Q: Which surface of the target does the binder cover? The target is a NIPSNAP family protein from Roseibium, and the binder is a nanobody, numbered here sequentially along its chain.
Target sequence: MLYDHRTYTCRPGTIKKHLKLYGEHGYDVQRKHLGQPVVYGAVESGNVNSYVHIWVYKDAADRAQRRAALGADPAWQAYLTKSADAAFLVSQVNQLMLPTAFFDPSET
Starting nanobody: QVQLQESGGGLVQPGGSLRLSCAASGTGFLGDYMGWYRQAPGKERELVASIFLSGKAKYAESVEGRFTISRDNVKNTLYLQMNSLKPEDTAMYYCRDLLIGSWGQGTQVTVSS

Structure prediction before any mutation:
């Protein structure tokens, strides 16, 4: 199991517009290739212009293969173009994580 | 946050070639949608080429057929191969993450006889 924990930050005042854009153009095609995300949530306290999404893969090879398929999908490329043109995002951070021995992801 | 660093600029004669590189520093990866921009003195920055994670590329008309954008996702390095260089290609060249709008520092390309 390999987790990809992602934190994206938007310019102040733009996160609702950005999540609307993503929800309309990006979410379905991303889920088609990557599967159901573990978490997809807007930050409620702290940096409220940020959101977090976590994806799960069998391993690094599975992640590479599914991300390559996503990147090749014209619908995803169209979303990336729309997002770039809108310019709401200002940063992206990701961390690759392994589950701990005591954690069973099937119980959540 | 990823930091972008360009290299490979220099002085070249018309008709010559250069290869620009852009490396992601720190713990960063190249973004899913990357591009090269250029800015000539007194002009606005213009998009020269862009590339998706898949390797699909787009080019400005002024450089199509002469420039090739590519990426190495293992090395996290973006490239611009520039062939058949012309004096109008003289500019500061910038690497950019098109999704988050971050810029590199730039590398100067000068084409003169």
């Amino acid at each position: 199991m390999l987790y990809d924990h992602r934190t994206y930050t938007c310019r102040p005042g733009t996160i609702k517009k950005h999540l609307k854009l993503y929800g309309e153009h990006g979410y379905d095609v991303q889920r088609k290739h990557l599967g159901q995300p573990v978490v997809y949530g807007a930050v409620e306290s702290g940096n409220v212009n940020s959101y977090v999404h976590i994806w799960v893969y069998k391993d690094a090879a599975d992640r590479a293969q599914r991300r390559a398929a996503l990147g090749a999908d014209p619908a995803w490329q169209a979303y990336l173009t729309k997002s770039a043109d809108a310019a709401f995002l200002v940063s992206q951070v990701n961390q690759l994580m392994l589950p701990t021995a005591f954690f069973d992801p099937s119980e959540t | 946050q990823v930091q972008l660093q360009e290299s490979g600029g220099g002085l070249v004669q018309p008709g010559g070639s250069l290869r620009l590189s852009c490396a992601a520093s720190g713990t960063g990866f190249l973004g899913d949608y990357m591009g090269w921009y250029r800015q000539a003195p007194g002009k606005e920055r213009e998009l020269v080429a862009s590339i998706f994670l898949s390797g699909k590329a787009k080019y400005a008309e002024s450089v199509e057929g002469r420039f090739t954008i590519s990426r190495d996702n293992v090395k996290n390095t973006l490239y611009l191969q520039m062939n058949s260089l012309k004096p109008e290609d003289t500019a500061m060249y910038y690497c950019r993450d098109l999704l988050i709008g971050s810029w590199g520092q730039g590398t100067q390309v000068t084409v003169s006889s």

A: Mostly one face of a helix, plus the edge of a nearby strand. Every structure and every binding outcome discussed here is a computer prediction, with no laboratory measurement behind it. On the target, Leu80 and Ala84 form a greasy patch, Gln77 offers a polar group, Arg67 carries positive charge, and Gly71 and Ala72 leave little side chain in the way. Val90 and Ser91 lie on the strand. In the starting nanobody, CDR1 places Asp32 in a salt bridge with Arg67 and Tyr33 against Leu80 and Ala84. In CDR2, Phe52 covers Gln77 and Leu80, Leu53 lies on Arg67, Ser54 hydrogen-bonds to the backbone of Gly71, and Lys56 hydrogen-bonds to Gln77. In CDR3, Leu99 meets Leu80, while Ile100 meets Val90 and Ser91. This is the first template.

Q: What does p.Phe29Tyr do in CDR1?

A: Predicted binding is unchanged, so the template stays. Phe29 only grazes the target's Asn94, and Tyr29 does little more, adding a light touch on Leu96. A hydroxyl group at this margin probably has little to act on.

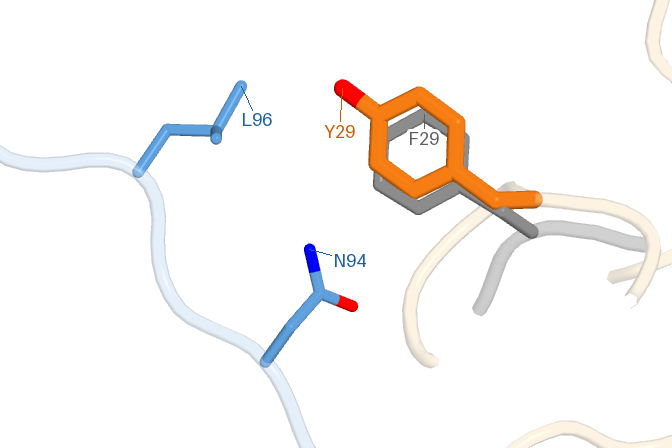
Close-up of p.Phe29Tyr near the target's Asn94 and Leu96, with the old side chain gray, the new one orange and the target's residues blue. Throughout, dashed lines are the polar contacts of just the one model drawn; only those that persist from model to model count as bonds in the text.

Q: And p.Leu98Pro, in CDR3?

A: This design is predicted to bind far worse, and the template is kept. Leu98 has only slight contact with the target's Ala84, so lost contact hardly accounts for the fall. Proline stiffens the backbone, which may disturb the loop; the model gives no reliable placement for it.

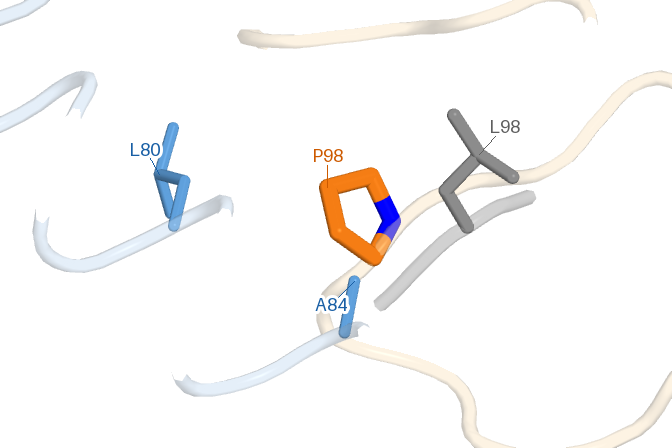
Close-up of p.Leu98Pro beside the target's Leu80 and Ala84.

Q: In CDR1, what follows from p.Asp32Glu?

A: Predicted affinity rises sharply, and this design becomes the template. Asp32 has a salt bridge with the target's Arg67; Glu32 instead hydrogen-bonds to Trp76 and lies against it. The charge is the same but the side chain is one carbon longer, which may help it reach Trp76. Nearby, Ser54 exchanges its bond to the Gly71 backbone for one to Gln77, and Leu53 loosens its hold on Arg67.

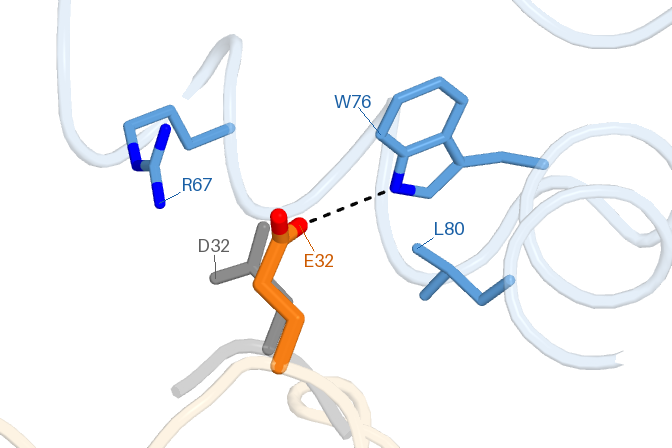
Close-up of p.Asp32Glu with the target's Arg67, Trp76 and Leu80.

Q: What about the CDR3 pair p.Leu99Ser/p.Ile100Asn?

A: Predicted binding is greatly reduced, so the template remains. Leu99 covers the target's Leu80 and Ala84, whereas Ser99 only brushes Tyr8, Leu80 and Leu89. Ile100 sits against Leu89, Val90, Ser91 and Gln92; Asn100 keeps Gln92 and has a backbone-to-backbone hydrogen bond with Ser91. Two nonpolar side chains become polar on a largely greasy surface, a likely cost, but the pair can't be split into separate effects.

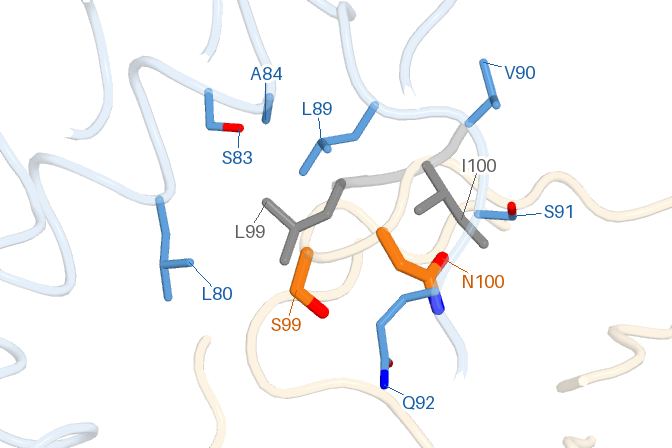
Close-up of p.Leu99Ser/p.Ile100Asn with the target's Leu80, Ser83, Ala84, Leu89, Val90, Ser91 and Gln92.

Q: Back at position 98, what does p.Leu98Lys change?

A: Nothing much: predicted affinity holds level and the template stands. Lys98, like Leu98, touches the target's Ala84 only lightly. A charged side chain is evidently tolerated here in the model, perhaps because the position is so loosely engaged.

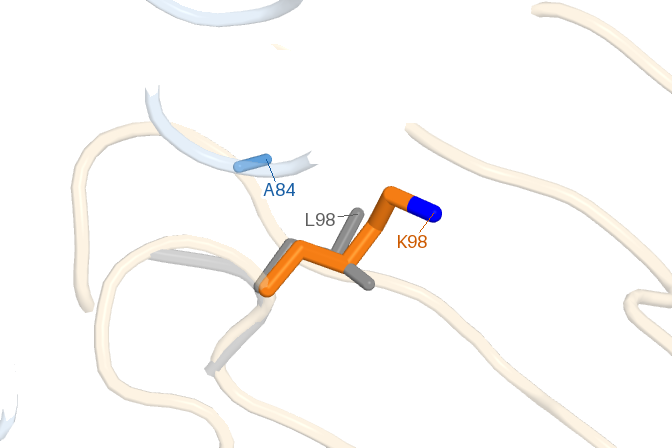
Close-up of p.Leu98Lys next to the target's Ala84.

Q: Then how does p.Leu98Gln compare?

A: It is predicted to bind far worse than the template, which is retained. Leu98's light touch on the target's Ala84 gives way to a side chain the model cannot place with confidence. Polarity alone is a poor explanation, since lysine is accepted at the same position, and the contacts offer no better one.

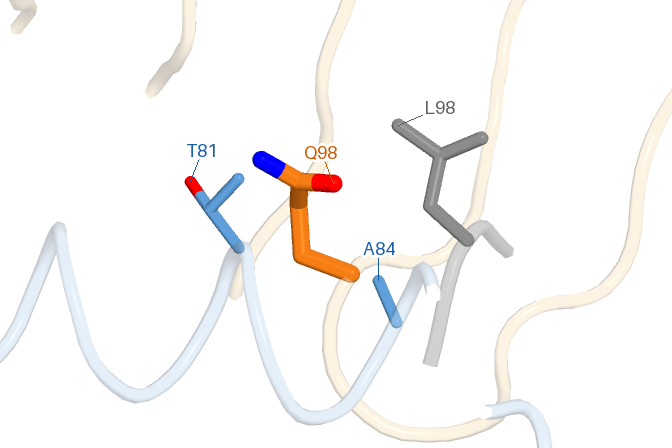
Close-up of p.Leu98Gln with the target's Thr81 and Ala84.

Q: In CDR2, what is the result of p.Phe52Leu?

A: A large drop in predicted affinity; the template is unchanged. Both Phe52 and Leu52 lie against the target's Gln77 and Leu80, so the partners are the same. Leucine is smaller and lacks the aromatic ring, so it probably covers them less well. Ser54 also loses its hydrogen bond to Gln77.

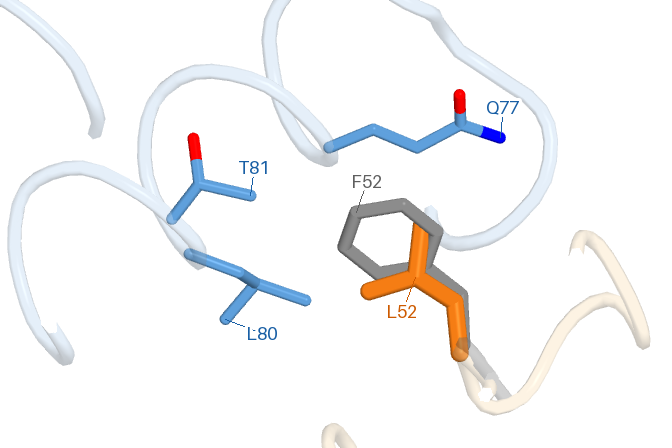
Close-up of p.Phe52Leu with the target's Gln77, Leu80 and Thr81.

Q: Two places along the loop, what does p.Ser54His do?

A: Predicted binding is unchanged, and the template carries on. Ser54 rests on the target's Ala72 and hydrogen-bonds to Gln77; His54 gives up both and lies against Gly71 instead. The larger ring may make up in contact what it loses in hydrogen bonding.

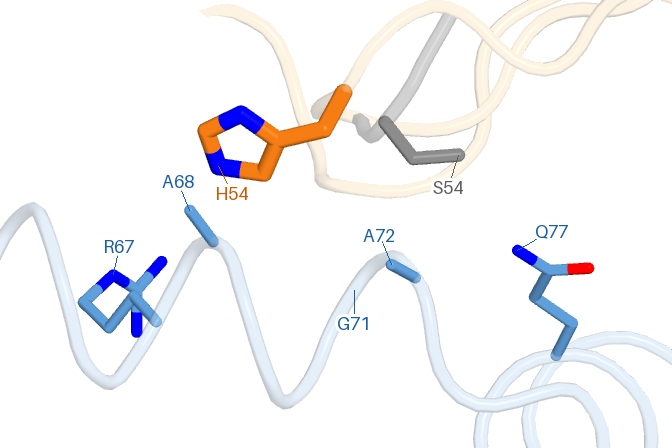
Close-up of p.Ser54His with the target's Arg67, Ala68, Gly71, Ala72 and Gln77.

Q: And p.Ser54Val at that position?

A: This design is predicted to bind much worse, leaving the template in place. Valine's side chain cannot hydrogen-bond, so Ser54's link to the target's Gln77 has no replacement. That cannot be the whole story, because histidine loses the same link without a penalty. The model has no dependable position for Val54.

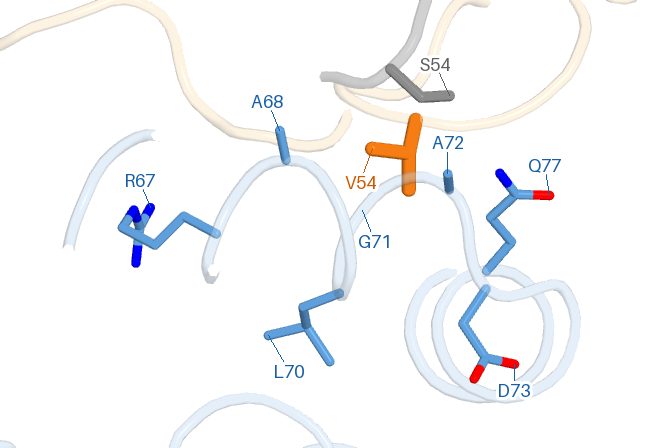
Close-up of p.Ser54Val, laid onto the earlier design's pose, with the target's Arg67, Ala68, Leu70, Gly71, Ala72, Asp73 and Gln77.

Q: Position 98 again: what of p.Leu98Ile?

A: Predicted affinity falls, plainly though not drastically, and the template is kept. Ile98 grazes the target's Ala84 just as Leu98 does. Elsewhere, Ser54 gains contact with Gly71 but loses its hydrogen bond to Gln77. These modest shifts don't clearly explain the result.

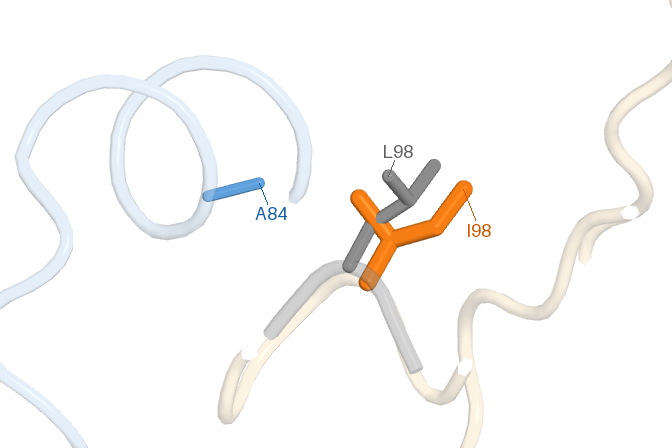
Close-up of p.Leu98Ile beside the target's Ala84.

Q: What happens with p.Tyr33Trp/p.Ser54Thr, which spans CDR1 and CDR2?

A: Predicted binding is strongly reduced, so the template stays. Tyr33 covers the target's Leu80 and Ala84, and Ser54 contacts Ala72 and Gln77; neither Trp33 nor Thr54 gets a trustworthy placement. Tryptophan's extra bulk could be hard to fit, but nothing here shows which replacement does the harm.

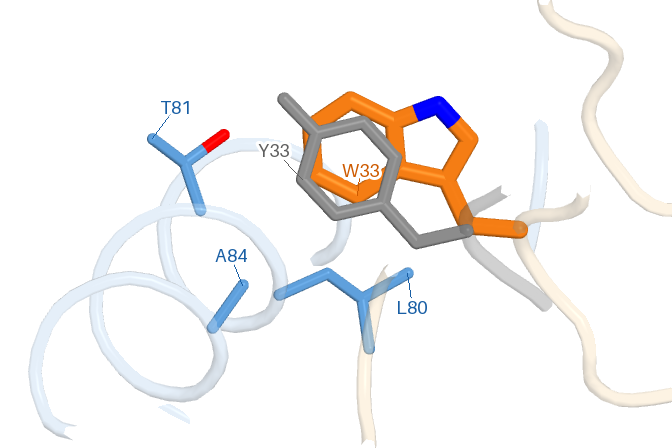
Close-up of p.Tyr33Trp with the target's Leu80, Thr81 and Ala84.

Q: And the neighbouring CDR2 pair, p.Leu53Gly/p.Ser54Asp?

A: The pair is predicted to bind far worse, and the template holds. Leu53 has a slight touch on the target's Arg67, which Gly53 loses. Asp54 sits on Gly71 and Ala72 without Ser54's hydrogen bond to Gln77. Glu32 gains a salt bridge with Arg67, yet that evidently doesn't compensate. The blame cannot be divided between the two.

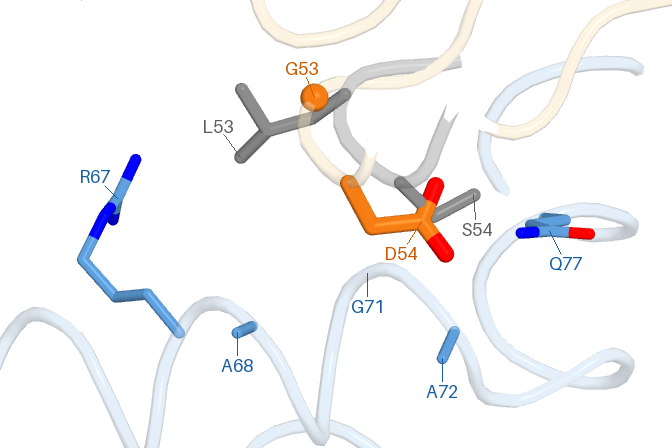
Close-up of p.Leu53Gly/p.Ser54Asp with the target's Arg67, Ala68, Gly71, Ala72 and Gln77.

Q: What if position 53 changes alone, as p.Leu53Asp?

A: Predicted affinity drops heavily; the template is not replaced. A negative charge near the target's Arg67 might look attractive, but the model finds no secure position for Asp53. Leu53 itself makes only light contact with Arg67, so the contacts leave the size of the loss unexplained.

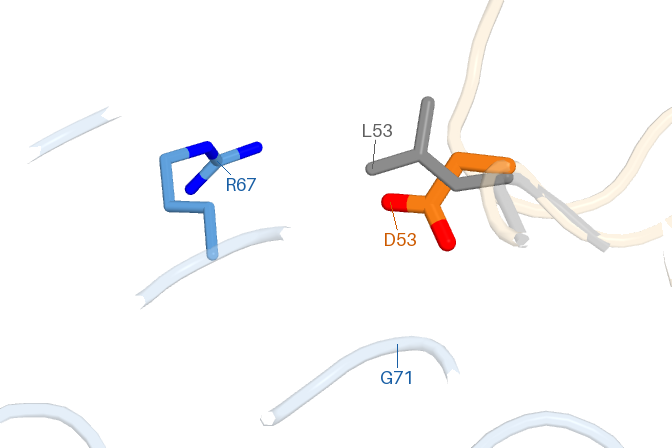
Close-up of p.Leu53Asp, laid onto the earlier design's pose, with the target's Arg67 and Gly71.

Q: In CDR1, what does p.Tyr33Leu bring?

A: Predicted binding is improved, and this design is the new template. Tyr33 rests firmly on the target's Leu80 and Ala84, while Leu33 touches them and Thr81 only lightly. Glu32, however, now lies against Leu80. A smaller, wholly nonpolar side chain probably suits this greasy patch.

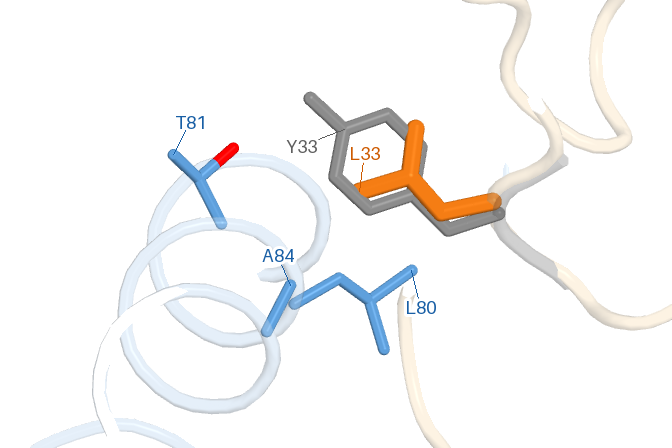
Close-up of p.Tyr33Leu with the target's Leu80, Thr81 and Ala84.

Q: How does p.Gly31Asp/p.Lys56Ile fare?

A: It comes out level with the template in predicted affinity, so the template remains. Gly31 has no lasting contact, and Asp31 lightly touches the target's Gln92. Lys56 loses its hydrogen bond to Gln77 on becoming isoleucine, which cannot form one through its side chain. A small gain and a small loss may cancel, but the pair doesn't show that.

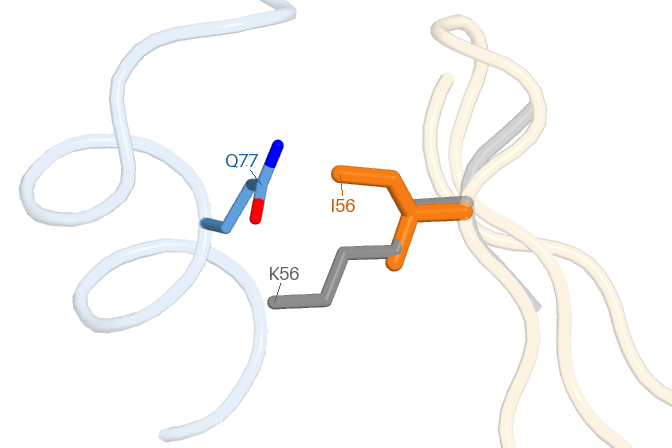
Close-up of p.Lys56Ile with the target's Gln77.

Q: What does p.Glu32Gly do?

A: It brings a severe fall in predicted affinity, and the template is kept. Glu32 hydrogen-bonds to the target's Trp76 and lies against Leu80. Glycine has no side chain to do either, which is the likely reason.

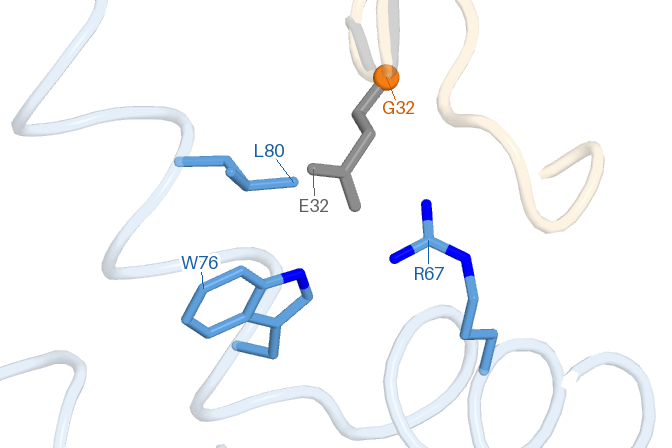
Close-up of p.Glu32Gly, laid onto the earlier design's pose, with the target's Arg67, Trp76 and Leu80.

Q: And the CDR1 pair p.Phe29Thr/p.Gly31Asp?

A: This design is predicted to bind better and becomes the template. Neither Phe29 nor Thr29 keeps a steady contact, and Asp31 adds just a light touch on the target's Gln92. So little new contact doesn't account for the gain, and the credit belongs to the pair.

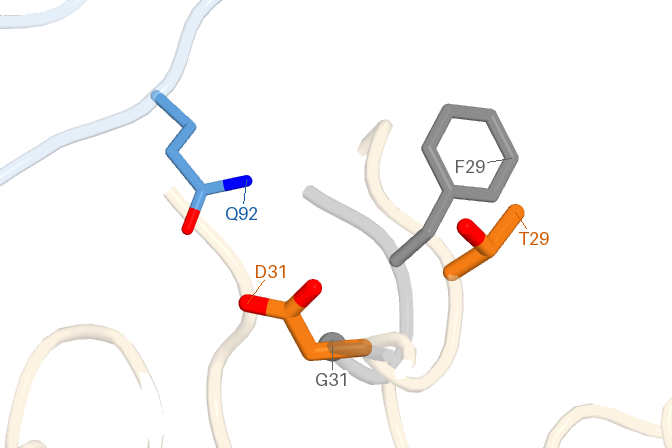
Close-up of p.Phe29Thr/p.Gly31Asp with the target's Gln92.

Q: What is the effect of p.Leu33Gln?

A: Predicted binding is far poorer, so the template stands. Leu33 lightly touches the target's Leu80, Thr81 and Ala84; Gln33 has no reliable placement. A polar side chain probably fits badly beside Leu80 and Ala84.

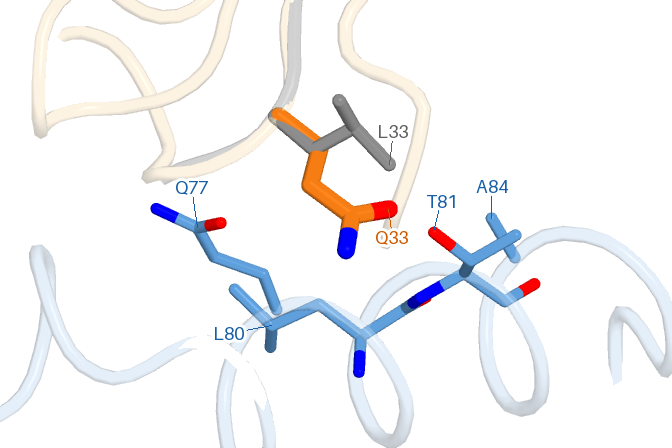
Close-up of p.Leu33Gln, laid onto the earlier design's pose, with the target's Gln77, Leu80, Thr81 and Ala84.

Q: Which design is the best overall?

A: The one carrying p.Phe29Thr/p.Gly31Asp on top of p.Asp32Glu and p.Tyr33Leu. It is predicted to bind far better than the starting nanobody, and all four replacements lie in CDR1.
Best design: QVQLQESGGGLVQPGGSLRLSCAASGTGTLDELMGWYRQAPGKERELVASIFLSGKAKYAESVEGRFTISRDNVKNTLYLQMNSLKPEDTAMYYCRDLLIGSWGQGTQVTVSS

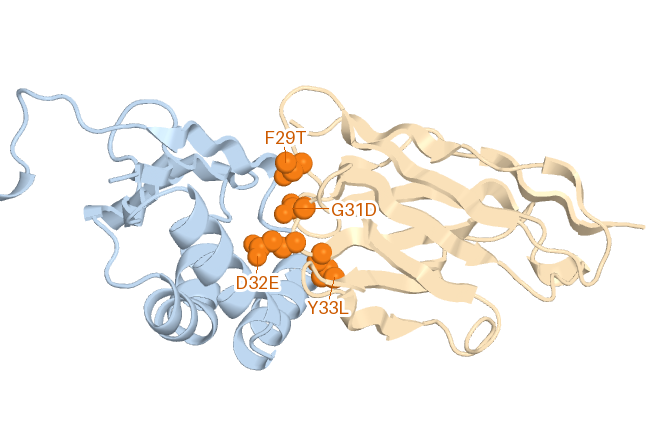
The whole final complex, target pale blue and binder pale orange, with the side chains that differ from the start as orange spheres.

Q: What, then, does this target want from a binder?

A: The predictions favor glutamate at 32, able to hydrogen-bond to the target's Trp76 and lie on Leu80; aspartate is weaker there and glycine much weaker. Position 33 favors a modest nonpolar side chain facing Leu80 and Ala84, with leucine ahead of tyrosine and glutamine to be avoided. Position 52 favors the broad aromatic ring of phenylalanine over Gln77 and Leu80. At 99 and 100, leucine and isoleucine suit Leu80 and the Val90 strand, though their polar replacements were only judged together.

Serine or histidine serves at 54, while valine is best avoided; threonine and aspartate appear only in poor pairs. Leucine is the safer choice at 53, where aspartate does badly. Position 98 accepts leucine or lysine but not proline, glutamine or isoleucine, a pattern its faint contact with Ala84 doesn't explain. Threonine at 29 with aspartate at 31 is favored as a pair, with their separate shares unknown.